Client: A lone tryptophan ends the chain of my target, an amidohydrolase-related domain-containing protein from Candidatus Marsarchaeota group 1. How does my 74-residue minibinder sit around it?

The target sequence is: MAIDLHVHYVDISVIEALESEPMTYGVRVSEERDGYSFVFPNGEKRIMPYALTKIDDYEKRPGIEISVLSPWIELSRGGFTEDQAAKLFKLVNEGLFKVFKRNPKKFLFW

The starting design is: SRRRIVQFLAREPGALRSLIMIYEMEDDPDMEIYFPSGRVINRRELKRVLDDVAREFPDTYRRARAEAERLRAA

Folding the sequences together gives this model.
Amino acid sequence: MAIDLHVHYVDISVIEALESEPMTYGVRVSEERDGYSFVFPNGEKRIMPYALTKIDDYEKRPGIEISVLSPWIELSRGGFTEDQAAKLFKLVNEGLFKVFKRNPKKFLFW
Amino acid sequence: SRRRIVQFLAREPGALRSLIMIYEMEDDPDMEIYFPSGRVINRRELKRVLDDVAREFPDTYRRARAEAERLRAA
């Protein structure tokens, strides 16, 4: 059986919060065909694949007993203020912790 | 190499904590642990890595151990 340490995940609650409070986090998020478009405080645009929000797809992977989740790496970019970065970090980690609590036999996190 | 994994875990306390938890949760000697680098190790190798981190980076290991215990209690 396998344990995978290279699984990126962003809980859908993070996307919902960012869409509803762009001024709070300094990130504008919208849906595009290939994923969520993020415009970061420094003006950079990145597309996060929708697959990174699909926890059920990670859960049902055959042969993978445990997935150790980490956020989408691009969330550590941009010109966030310290307050924006702290709030974003907290929001992202709360999403990871929620998944861990619901299924601690299948999901851990970084 | 094992040394690279030890150094990686010394810099990644969340990954270290999670591997401590995995070692306690799973006793399958044929488990395969897939690292972002593409390296794969088994349970025996994991124990050696964790022992090396505990020896070479004792404060880091102790903090990760404490966090693992907190998560189990939560």

Consultant: That residue, Trp110, lies against the binder's Phe8, Glu12, Ala15 and Pro36. The binder's second helix meets target Leu108 and Phe109, while its strand pairs with the target's backbone between Met1 and Leu5. All structures here are computer models, and every effect on binding is predicted from them rather than measured.

Client: Plainly put, is the first trial, I33V, bad news for binding?

Consultant: No, the prediction is neutral. Ile33, on the binder's strand, rests against target Ile3 and Leu5, and the smaller valine still reaches both. The extra methyl group seems dispensable, but removing it brings no advantage, so the starting design stays.

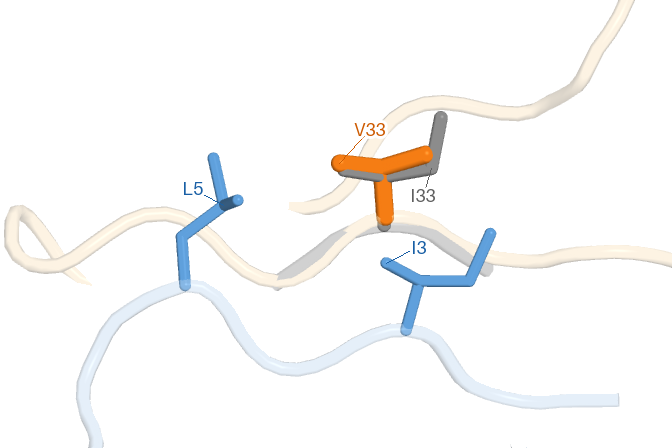
I33V beside target Ile3 and Leu5, with the old side chain in gray, the new one in orange and the target's residues in blue. Throughout, dashed lines are the polar contacts of just the one model drawn; the description keeps to bonds found in a majority of the models.

Client: Assume M31L is introduced. Is binding predicted to drop?

Consultant: Yes, it is predicted to drop. Met31, in the binder loop before the strand, touches target Met1. Leucine keeps that contact and adds target Ile3, so the contacts alone don't explain the loss. Methionine stays.

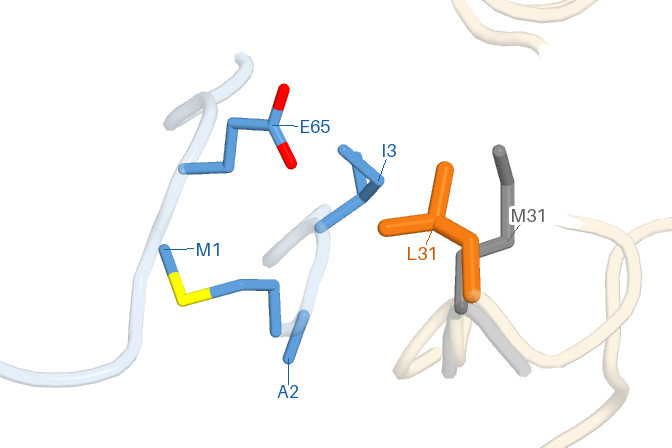
M31L with target Met1, Ala2, Ile3 and Glu65.

Client: True or false: compared with the best design so far, L19F favors binding.

Consultant: False; predicted binding is far worse. Leu19, on the binder's second helix, sits against target Leu5, and with phenylalanine the binder can no longer be placed reliably. Both side chains are hydrophobic, so my inference is that the rigid ring is too bulky here. Leucine is retained.

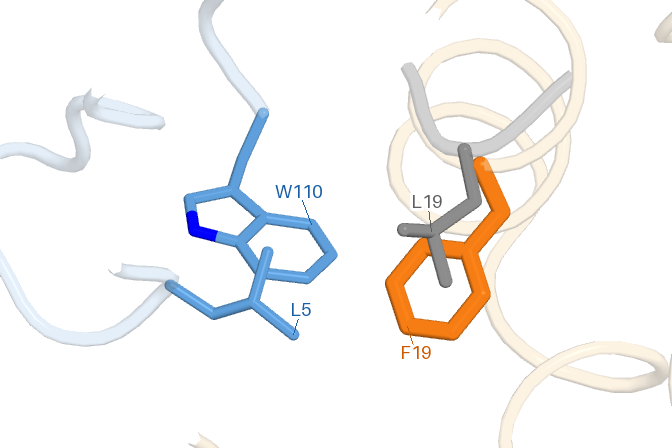
L19F near target Leu5 and Trp110.

Client: Is R17Y bad news for binding?

Consultant: Yes, modelled binding suffers badly. Arg17, on the same helix, hydrogen-bonds to the backbone of target Phe109 and Trp110, whereas the tyrosine variant yields no trustworthy complex. Arginine's flexible reach and positive, hydrogen-donating tip probably suit the exposed oxygens at the chain's end in a way tyrosine cannot. The mutation is dropped.

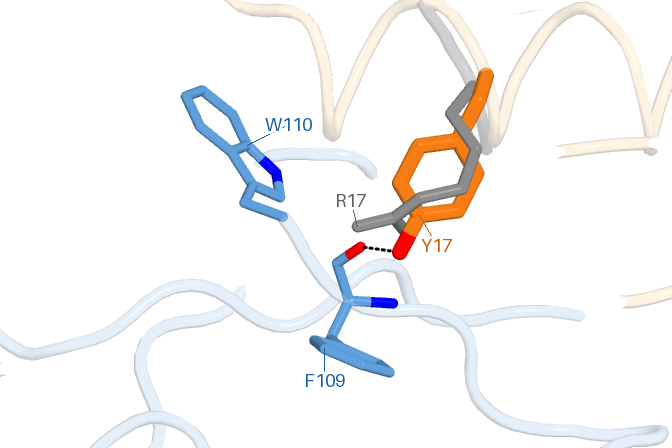
R17Y alongside target Phe109 and Trp110.

Client: Suppose M25H goes in. Is binding expected to fall?

Consultant: No, it is expected to stay level. Met25, late in the binder's second helix, only grazes target Ile66, Pro104 and Lys105, and histidine makes no lasting contact. There is apparently little to lose, and the starting design remains the best design so far.

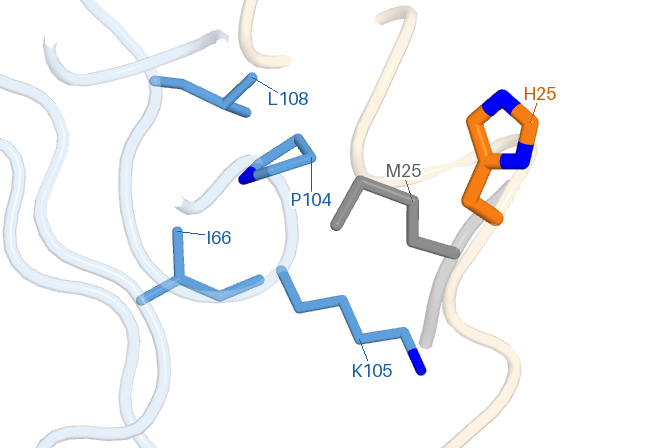
M25H with target Ile66, Pro104, Lys105 and Leu108.

Client: True or false: M25R, E56Q and R72M together favor binding.

Consultant: True, predicted binding improves. Where methionine only brushes the target, binder Arg25 hydrogen-bonds to the backbone of target Pro104 and Lys105, a loop whose carbonyls can suit a long donor. Binder positions 56 and 72, in the third and fourth helices, have no persistent contact before or after. Meanwhile, binder Ile22, Tyr34 and Leu71 lose touch with target Ile66, Ala2 and Phe97, respectively. The new bonds are a tempting explanation, but this trial cannot separate the mutations. All three carry forward in the best design so far.

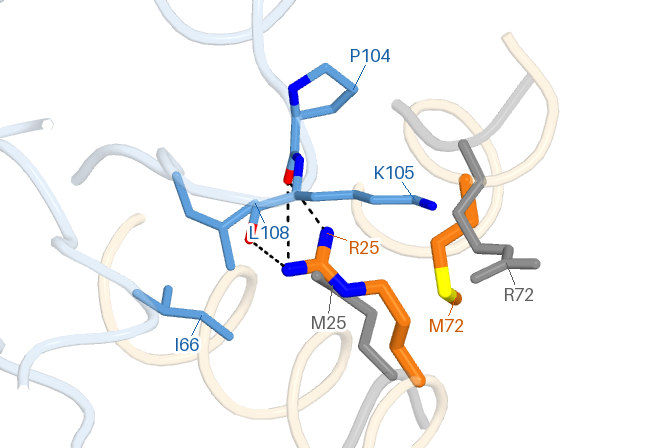
M25R and R72M, with target Ile66, Pro104, Lys105 and Leu108 drawn.

Client: Frankly, is the combination of R17I, D30E and P36G bad news?

Consultant: Yes, predicted binding falls steeply. In the best design so far, Arg17 bonds to the target's last residues and leans on Phe109. Among the binder's loop residues, Asp30 skims target Met1, and Pro36 nestles against target Leu5, His6 and Trp110. The variant has no dependable placement. Isoleucine's side chain cannot hydrogen-bond, and glycine gives up proline's surface and rigidity, so either might hurt, though the blame can't be divided. None of the three is kept.

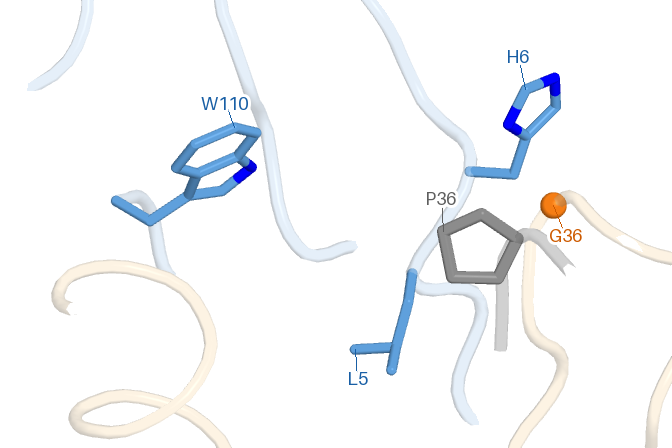
P36G next to target Leu5, His6 and Trp110.

Client: Assume A15E, Y34R and L71I are introduced. Does predicted binding drop?

Consultant: No, it holds about level in the model. On the binder's second helix, Glu15 touches target Trp110 as alanine does. Binder Arg34 preserves the strand pairing with target Ile3 and Leu5, which uses backbone atoms. In the fourth helix, Ile71 keeps target Phe100 but lets go of Phe109.

Elsewhere, binder Ser18 and Ile22 gain target Val68 and Ile66, respectively, while binder Phe8 and Glu12 lose target Trp110, and binder Met21 loses target Leu108. Gains and losses may cancel, and the set is not adopted.

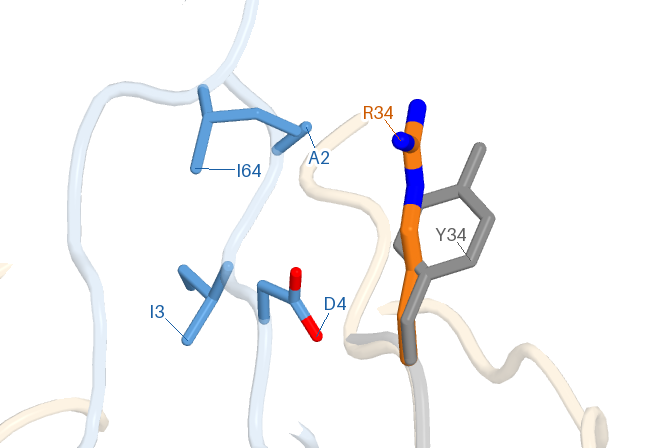
Y34R with target Ala2, Ile3, Asp4 and Ile64.

Client: True or false: E32R favors binding over the best design so far.

Consultant: False; computed binding is essentially unaffected. Glutamate or arginine, this residue on the binder's strand makes the same backbone hydrogen bonds with target Met1 and Ile3. That probably explains why reversing the charge matters so little. Glu32 stays.

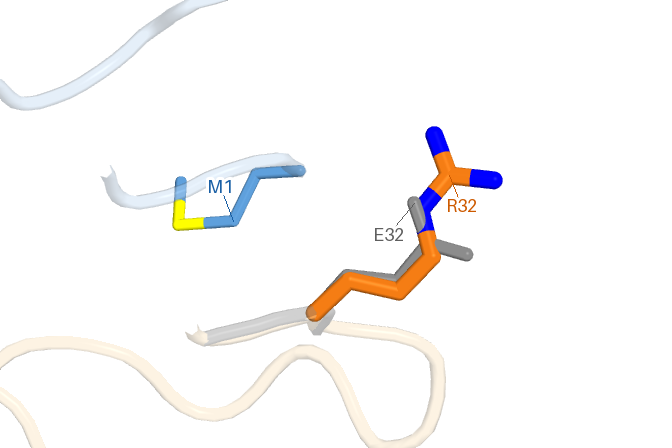
E32R beside target Met1.

Client: Give it to me straight: is A15L bad news?

Consultant: No, good news: predicted binding rises. Binder Ala15 touches only target Trp110, while leucine reaches target Leu5 as well. It plausibly fills hydrophobic space between the two ends of the target chain, a link that neither alanine nor the earlier glutamate makes. A15L joins the best design so far.

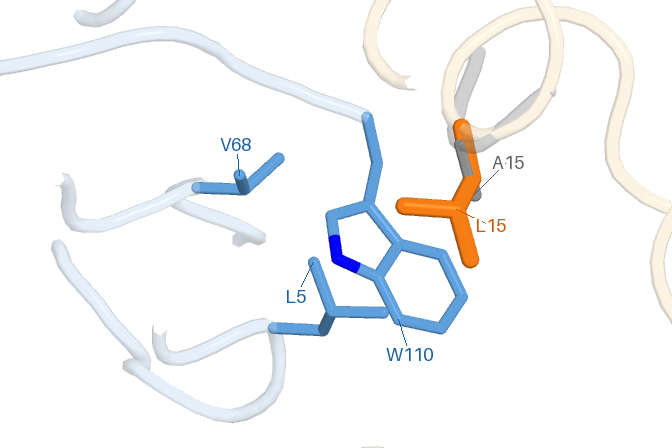
A15L among target Leu5, Val68 and Trp110.

Client: If R25Q is introduced, is binding predicted to weaken?

Consultant: No, it is predicted to hold steady. Binder Gln25 has no stable target contact, so arginine's bonds to the backbone of target Pro104 and Lys105 vanish at little apparent cost. That casts doubt on crediting them for the earlier gain. Arg25 stays in place.

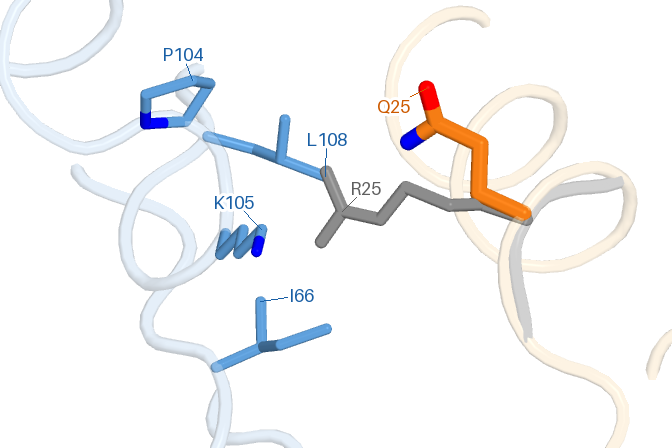
R25Q near target Ile66, Pro104, Lys105 and Leu108.

Client: True or false: E12Y favors binding.

Consultant: False; the prediction hardly moves. Glu12, in the loop between the binder's first two helices, lies against target Trp110, and so does tyrosine. An aromatic ring can pair well with tryptophan, but here it seems to offer no more than glutamate, which is retained.

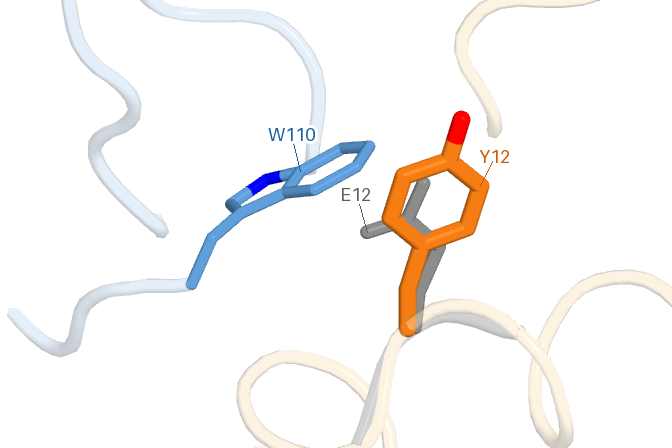
E12Y next to target Trp110.

Client: Are R17F, S18V and A74Y together bad news for binding?

Consultant: Yes, predicted binding suffers greatly. Binder Phe17 loses arginine's packing and backbone hydrogen bond with target Phe109. Next door, Val18 keeps target Leu108 and adds Val68, but forfeits serine's bond to the Phe109 backbone. At the binder's tail, Tyr74 loses alanine's faint touch on target Lys101.

Binder Tyr34 regains target Ala2, but binder Phe8 parts from target Trp110, and binder Met21 from target Phe100 and Leu108. I suspect the missing hydrogen bonds, since every trial replacing Arg17 fares far worse, although this one isolates no mutation. All three are discarded.

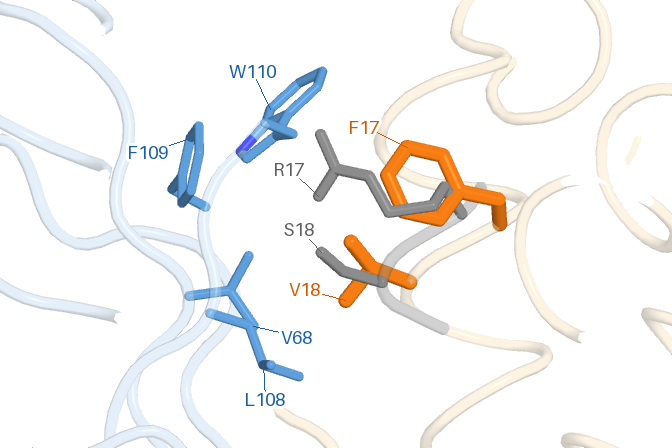
S18V and R17F with target Val68, Leu108, Phe109 and Trp110.

Client: Assume E32R is tried again, now alongside Leu15. Is binding expected to drop?

Consultant: No, it is again expected to stay level. The binder's backbone pairing with target Met1 and Ile3 survives as before, which supports the idea that this side chain contributes little. The design keeps Glu32.

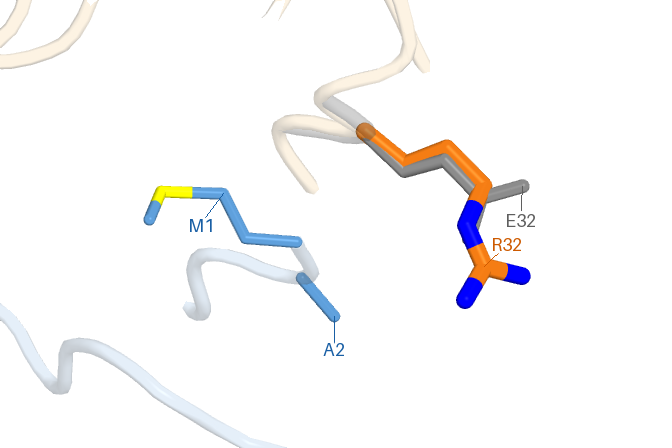
E32R with target Met1 and Ala2.

Client: True or false: R25N favors binding relative to the best design so far.

Consultant: False; modelled binding is about the same. The short asparagine loses arginine's bonds to target Pro104 and Lys105 and finds no steady partner. As with glutamine, those bonds look optional, and the design is left unchanged.

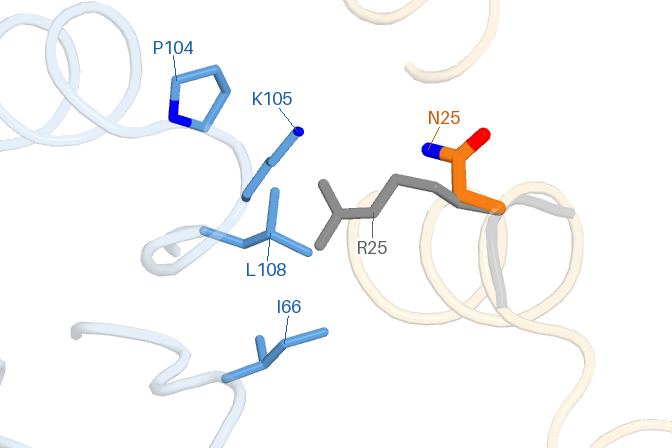
R25N alongside target Ile66, Pro104, Lys105 and Leu108.

Client: Honestly, is E12Q bad news?

Consultant: No, the predicted news is neutral. Binder Gln12 rests on target Trp110 just as glutamate does. Together with the tyrosine result, this suggests the contact needs no negative charge. Glu12 stays.

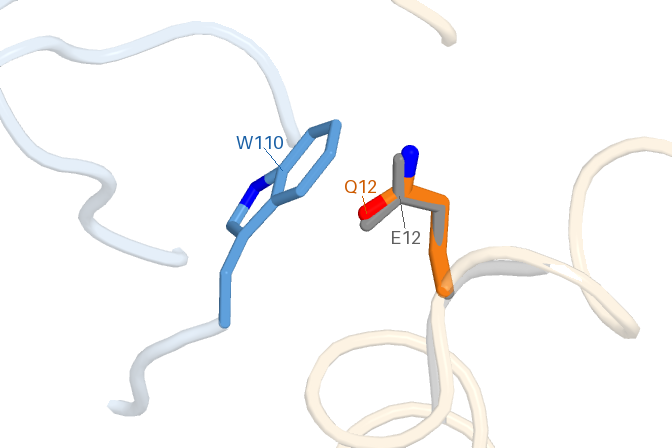
E12Q beside target Trp110.

Client: Which design comes out best overall?

Consultant: The one carrying A15L, M25R, E56Q and R72M. It is predicted to bind far better than the start, and its interface is modelled with confidence.

Its sequence is: SRRRIVQFLAREPGLLRSLIMIYEREDDPDMEIYFPSGRVINRRELKRVLDDVARQFPDTYRRARAEAERLMAA

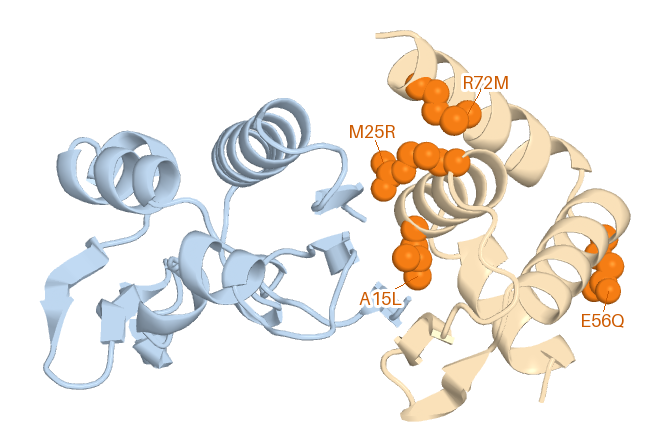
The whole final complex, with the target in pale blue, the binder in pale orange and the side chains that differ from the start as orange spheres.

Client: So what does this target want from a binder?

Consultant: The predictions favor a well-fitted hydrophobic face on the binder's second helix. Leu15 spans target Leu5 and Trp110, Leu19 meets target Leu5, and Met21 and Ile22 share target Leu108. Beside that face, they favor hydrogen-bond donors for the target's Phe109 backbone: binder Arg17 and probably Ser18, which is never changed alone.

The favored design also pairs binder residues 32 to 34 with the target's opening stretch. There, position 32 tolerates either charge, and position 33 takes isoleucine or valine. Binder Pro36 rests on target His6 and Trp110, and binder Leu71 on target Phe100 and Phe109, though neither is tested separately. Binder positions 12 and 25 accept varied side chains.

The predictions argue against replacing the binder's Arg17, putting a bulky ring at position 19 or swapping Met31 for leucine.